The binder covered a surface of a putative hydrolase that was built mostly from loops and combined exposed aromatic and aliphatic side chains with backbone groups and a few charges. The binder itself was a helical minibinder of 71 residues. Every structure and binding outcome described here was computed, not measured.

Target sequence: MFDASLFGRMSADVLVSPSRAAEAGQAESGTPSSSPSALAALPPGRHPLGLSETRDAVLYVPPDLPTDQPVALFVMFHGAGGFPEKVLPHIEPHARQHKFLVLAPHSTFPTWDIVIGGNGPDLERLEQALRIVAQRYRIDAGRVAFAGFSDGASYALSIGVTNGDIASHVIAFSGGFMSIFMQEGQPRVFVAHGLIDEQLPIATSGRANAQKLKAAGYDVEYVEFDGLHIIEPGVVARAIDFFLA

Starting binder sequence: MTKEEMKKELDKLTQKMNIELQELQDKVLEIFKKEGITPKHPLFKKYVKLYFKEAGKIAKKYFKKMKEVEK

Predicted structure:
Amino acid sequence: MFDASLFGRMSADVLVSPSRAAEAGQAESGTPSSSPSALAALPPGRHPLGLSETRDAVLYVPPDLPTDQPVALFVMFHGAGGFPEKVLPHIEPHARQHKFLVLAPHSTFPTWDIVIGGNGPDLERLEQALRIVAQRYRIDAGRVAFAGFSDGASYALSIGVTNGDIASHVIAFSGGFMSIFMQEGQPRVFVAHGLIDEQLPIATSGRANAQKLKAAGYDVEYVEFDGLHIIEPGVVARAIDFFLA
Amino acid sequence: MTKEEMKKELDKLTQKMNIELQELQDKVLEIFKKEGITPKHPLFKKYVKLYFKEAGKIAKKYFKKMKEVEK
């Protein structure tokens, strides 16, 4: 039997809403008594998910999020030494404008455990966070992005390609090393990198990653920008258009 | 240590860790190429499992150093 956890795989049903599962196939009993099925939506704003006292994931809910249809989910991984509130401001204005959820996980160590084949604690917590989101929201399976900056982009690339049956989009802002041994689905990939990036030289980072992913058969949009190692606002806007197209 | 100095040190440790992980991954991929080991090959899981066992040792070493930097 194939052990998916050995290769950095999450359960394929991690974003299936309990209410959607109940609608899809069961004889309804008329008594909606079930332990922890669906939970109420959260009010607008930032919500720690309660997965850690000191390194907690944060869910951002924009005002006026639709309640009558599945919604898009944008997962944003911070860089080394970062935290959710450092990356949320880059995405929140777009979430307000286009009405989608933003999940910002927190690394359990000072950076991400990119050793995904042995399923480190970061992947476990991501799976827990995604299940919490699915308990409260119906997620549009065609609009789930795994995105990140710097080492968070390396992590997003690694786990996003490995779990491309969950992530429909993978978005890397100035990413480096990719740890990929298994591939699922066909996520669309966005890669952006600064031309004069001194921390992760473009030739061996974003440019090389885009070339490798294209050679492996992925649909890759690759963007170079005139800048250093940063999250460039115009590039973010382009990535959001890519995500929502 | 200032917050800025801390971030630079964490970035440096992250890059060192990723270099060691890249070298280990390259060794495994070279074995796959030389031995014709594809994802369907019976030895594929064995080598990937070995990679992640050794990668775990590298990660543990660097995460210890990173936690000291945060103190």

Initially, the binder's first helix ran past target Asp151 and Phe177, while its second lay across target Phe7, Phe181, Val115 and Pro110. Each variant carried one or two swaps in the binder and was compared with the parent, the best design up to that point.

Asp11→Met left predicted affinity essentially unchanged, and the parent was retained. In the first helix, the aspartate had only grazed target Ala80 and Gln199, and methionine was just as loosely placed near target Ser150, Gln199 and His229.

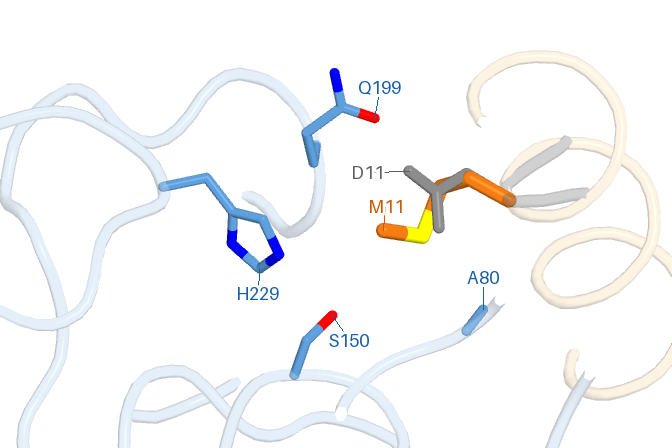
Asp11→Met near target Ala80, Ser150, Gln199 and His229, with the old side chain gray, the new one orange and target residues blue. Each close-up shows one of several predicted models, with close polar atoms joined by dashes; only those that persist from model to model count as bonds in the text.

Gly56→Asp came out ahead in the prediction and became the parent. In the second helix, glycine had skimmed target Val115, and aspartate only skimmed Val115 and Ile116. Elsewhere, binder Lys7 gained a hydrogen bond to the backbone of target Ala80, while binder Phe44 left target Met182. Local contacts did not explain the gain, although replacing a flexible glycine may have steadied the helix.

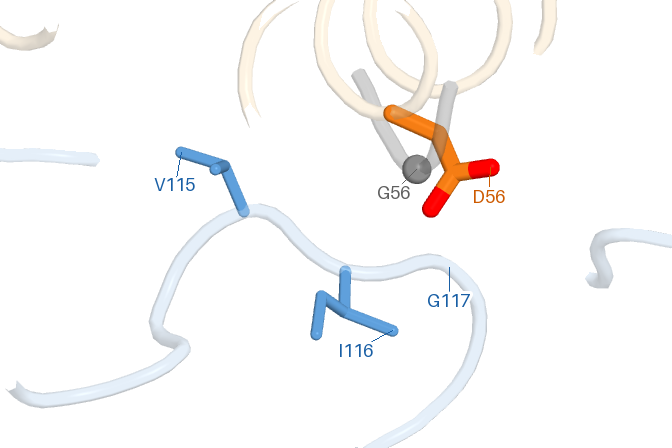
Gly56→Asp with target Val115, Ile116 and Gly117.

With Leu21→Phe + Lys49→His, predicted affinity decreased sharply, and the binder could not be placed reliably. Leu21 had rested against target Val115 and Phe177, whereas Lys49 had no lasting target contact. A bulky ring may have crowded the leucine's site, but the swaps were not tested separately.

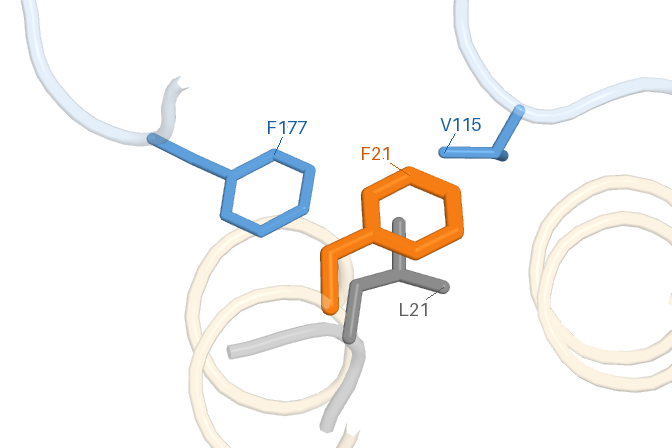
Leu21→Phe, overlaid on the parent's pose, with target Val115 and Phe177.

Asn18→Ala came out far behind in the prediction. Alanine still touched target Phe177 but could not reproduce the asparagine's hydrogen bond to target Asp151, and the bond from binder Lys7 also disappeared. The amide probably served as a polar anchor for the first helix.

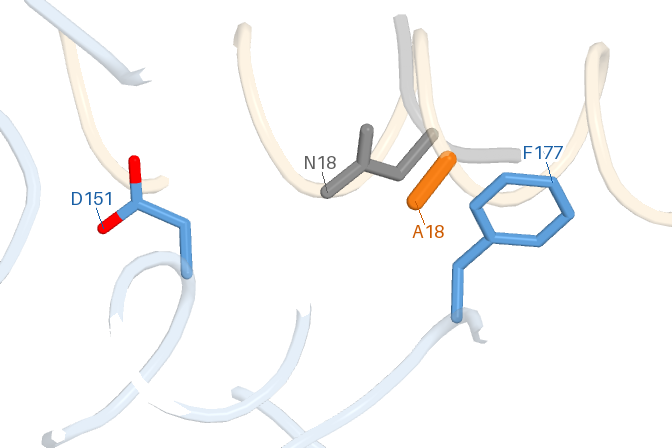
Asn18→Ala with target Asp151 and Phe177.

Thr14→Gly also caused a large decrease in predicted affinity, leaving no trustworthy model of the complex. Threonine had sat against target Asp151, one helical turn from binder Asn18. Removing the side chain plausibly sacrificed that fit and loosened the helix.

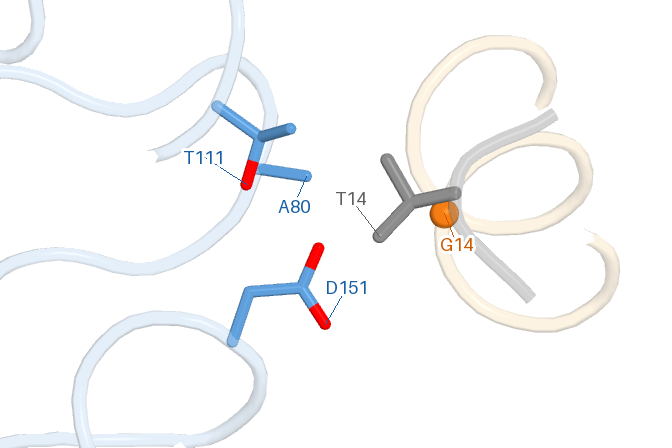
Thr14→Gly with target Ala80, Thr111 and Asp151.

Gln25→Tyr + Asp56→Gly fell behind the parent in the prediction. Glutamine had contacted target Phe177 and Phe181 and hydrogen-bonded to the Met178 backbone. Tyrosine instead lay along target residues Met178 to Phe181 and bonded to the Ile180 backbone, while position 56 stayed peripheral. Binder Lys45 and Tyr51 gained hydrogen bonds, but Lys7 and Asn18 lost theirs. Because the variant also undid an earlier gain, tyrosine could not be blamed alone.

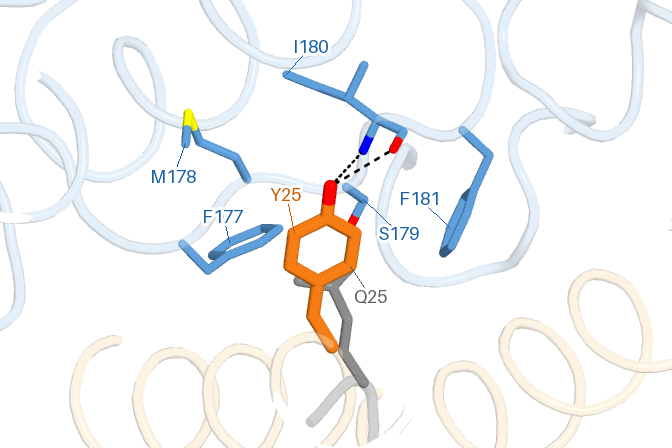
Gln25→Tyr with target Phe177, Met178, Ser179, Ile180 and Phe181.

Predicted affinity decreased with Gln22→Ser. Both side chains touched target Phe177 from the first helix, so the local contacts offered little explanation. Binder Gln15 and Lys45 picked up contacts with target Leu200 and Phe2, respectively, but the Lys7 hydrogen bond was lost.

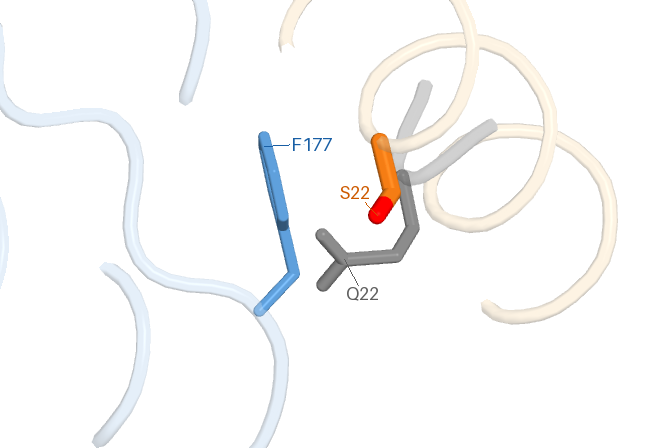
Gln22→Ser with target Phe177.

Asp11→Val + Phe52→Asn came out behind in the prediction. Valine, like aspartate, merely brushed target Ala80 and Gln199. In the second helix, Phe52 had leaned on target Val115 and Phe181, whereas asparagine reached only Gly117, and binder Lys7 again lost its bond. Putting a small polar group on a hydrophobic patch was the likelier cause, though it was not isolated.

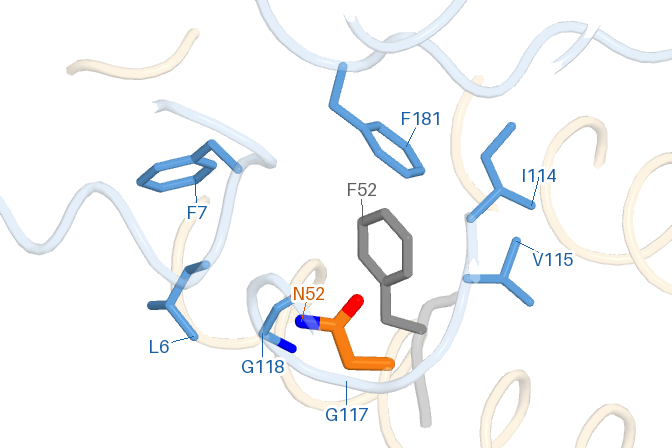
Phe52→Asn among target Leu6, Phe7, Ile114, Val115, Gly117, Gly118 and Phe181.

For Tyr51→Leu + Phe63→Val, predicted affinity decreased greatly and the binding mode became uncertain. Tyr51 had met target Phe181, and Phe63 had covered target Phe109 and Asp113. Smaller aliphatic side chains may have failed to replace these broad aromatic contacts along the second helix, but their individual effects were unresolved.

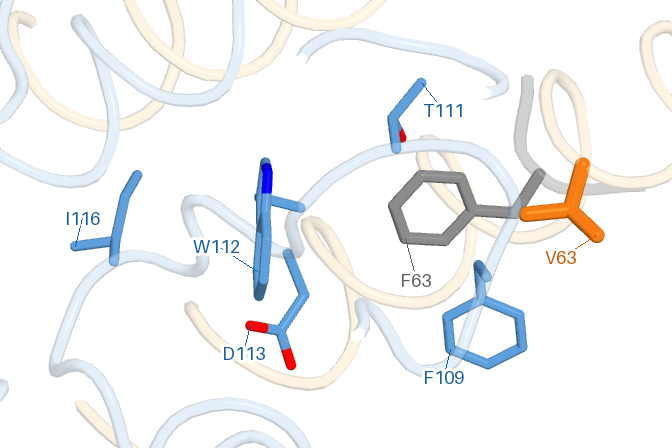
Phe63→Val with target Phe109, Thr111, Trp112, Asp113 and Ile116.

Thr14→Asn + Asp56→Gly finished far behind in the prediction, without a dependable placement. The swaps replaced the threonine beside target Asp151 and the aspartate near target Val115 and Ile116. The starting design had bound in the model with Gly56, which cast suspicion on Asn14 without establishing it as the sole cause.

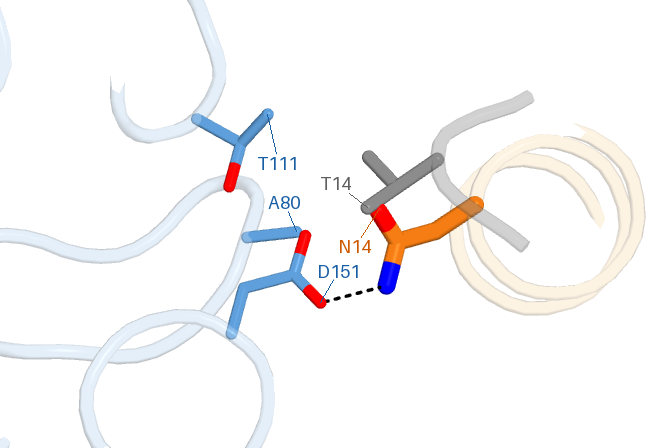
Thr14→Asn with target Ala80, Thr111 and Asp151.

Lys45→Tyr decreased predicted affinity. Lysine had hardly reached target Phe7 from the second helix, whereas tyrosine settled against both Phe2 and Phe7. However, binder Phe52 lost target Val115 and Lys7 lost its hydrogen bond, suggesting that the new aromatic contacts came at the expense of the fit elsewhere.

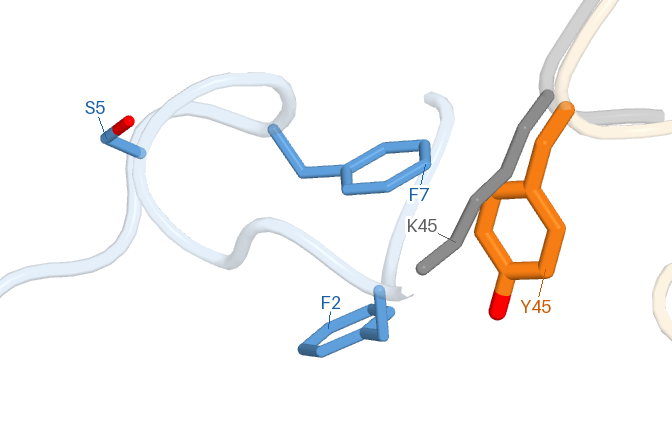
Lys45→Tyr with target Phe2, Ser5 and Phe7.

Thr14→His came out far behind in the prediction. Histidine kept the contact with target Asp151 and added Ala80, but the hydrogen bonds from binder Lys7 and Asn18 vanished, as did the contact between binder Phe44 and target Phe7. Together with the glycine and asparagine variants, this suggested a site closely matched to threonine's compact, branched shape.

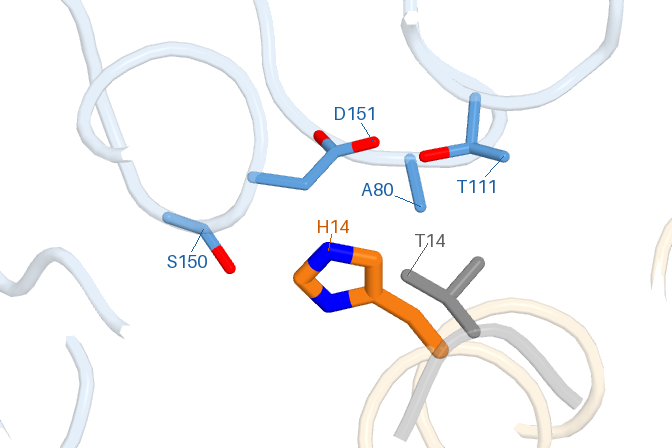
Thr14→His with target Ala80, Thr111, Ser150 and Asp151.

Gln22→Ser + Phe44→Tyr produced a large increase in predicted affinity and became the parent. Serine largely withdrew from target Phe177. In the second helix, Phe44 had rested on target Phe7, whereas tyrosine hydrogen-bonded to the backbone of target Phe181. Binder Gln25 gained a bond to the target Ile180 backbone, and binder Leu21 and Val28 reached target Ile114 and Phe181, respectively. Since Ser22 alone had been unfavorable, the comparison pointed to tyrosine and probably its hydroxyl, although tyrosine was never tested alongside Gln22.

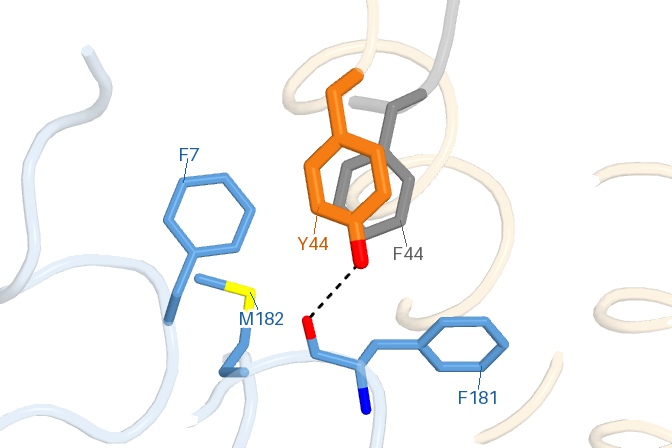
Phe44→Tyr with target Phe7, Phe181 and Met182.

Phe52→Leu came out behind this new parent in the prediction. Phenylalanine now contacted target Phe7, Gly117 and Met182, and leucine kept the first two but missed Met182. Binder Gln25 lost its bond to target Ile180, and binder Leu21 left target Ile114. As with asparagine earlier, a smaller side chain appeared unable to span this site.

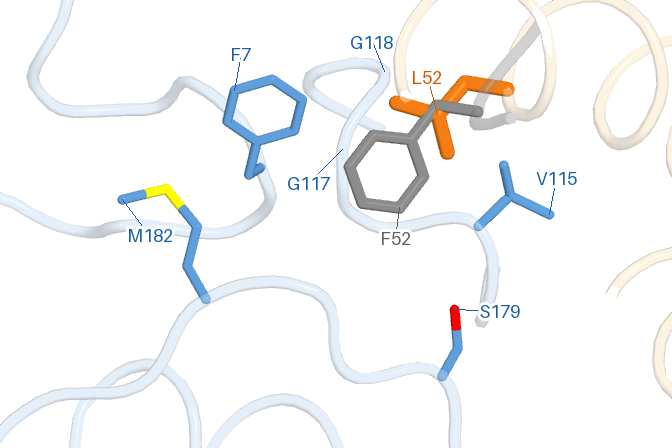
Phe52→Leu among target Phe7, Val115, Gly117, Gly118, Ser179 and Met182.

Predicted affinity decreased steeply with Gln25→Leu. Leucine preserved contact with target Phe177 and Phe181 but could not form the glutamine's hydrogen bonds to the backbones of Met178 and Ile180. Binder Lys7 also left target Ala80 and approached the like-charged target Lys86. Despite its hydrophobic surroundings, position 25 seemed to need a polar group able to pair with the loop backbone.

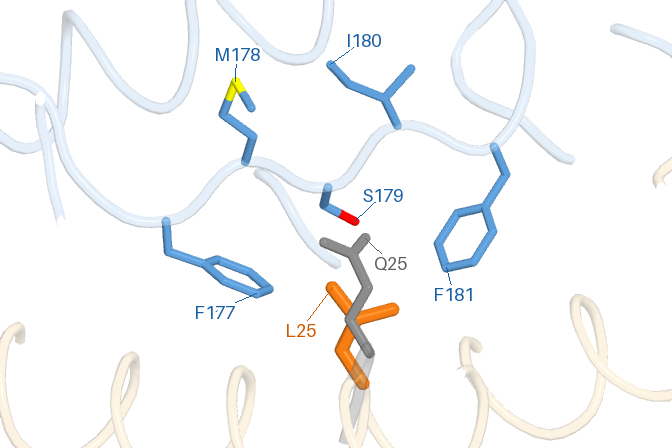
Gln25→Leu with target Phe177, Met178, Ser179, Ile180 and Phe181.

Met66→Val came out far behind in the prediction and yielded no credible binding arrangement. Near the end of the second helix, methionine had lain across target Pro110 and Thr111. Valine is shorter and less favorable in helices, and it probably could not reach this loop as well.

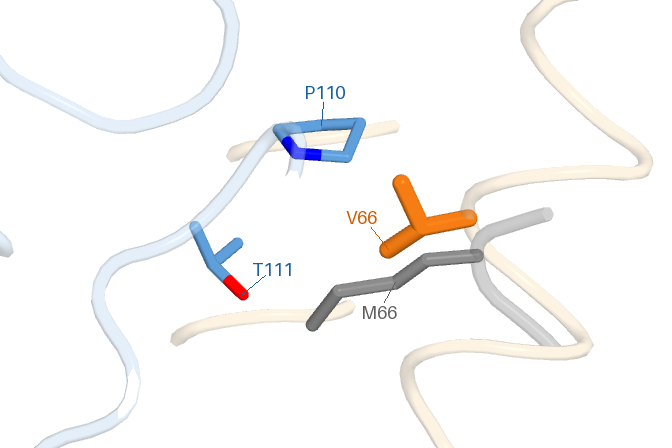
Met66→Val with target Pro110 and Thr111.

The best design overall carried Gln22→Ser + Phe44→Tyr + Gly56→Asp. It came out far ahead of the starting design in the prediction, with a confidently modelled interface.

Final binder sequence: MTKEEMKKELDKLTQKMNIELSELQDKVLEIFKKEGITPKHPLYKKYVKLYFKEADKIAKKYFKKMKEVEK

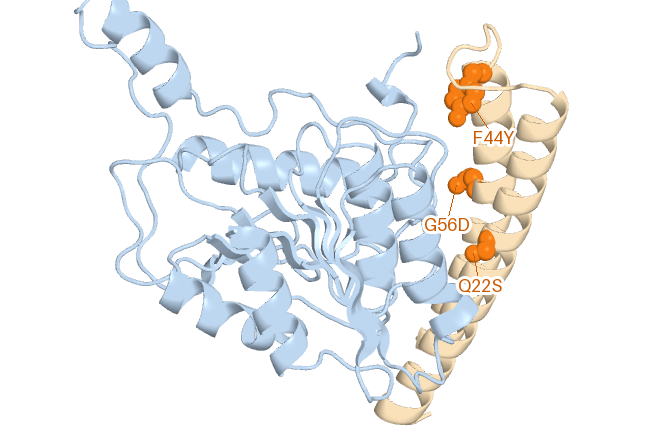
The final complex, with the target pale blue, the binder pale orange and the side chains that differ from the start shown as orange spheres.

Overall, the predictions favored a binder that combined hydrophobic coverage with well-placed hydrogen bonds. On the first helix, they favored compact Thr14 and the amide of Asn18 at target Asp151, and the amide of Gln25 at the backbones of target Met178 and Ile180. On the second, they favored the hydroxyl of Tyr44 at the target Phe181 backbone, the large ring of Phe52 between target Phe7 and Met182, and the long side chain of Met66 over target Pro110 and Thr111. Aspartate was preferred to glycine at position 56, despite little direct contact. Binder Leu21, Tyr51 and Phe63 supplied further hydrophobic contact, although they were changed only in paired swaps.

The predictions disfavored removing or enlarging the side chain at binder position 14, making positions 18 or 25 nonpolar, and shrinking positions 52 or 66. Added contacts, such as those of Tyr45 or His14, brought no predicted benefit when existing hydrogen bonds were lost along with them.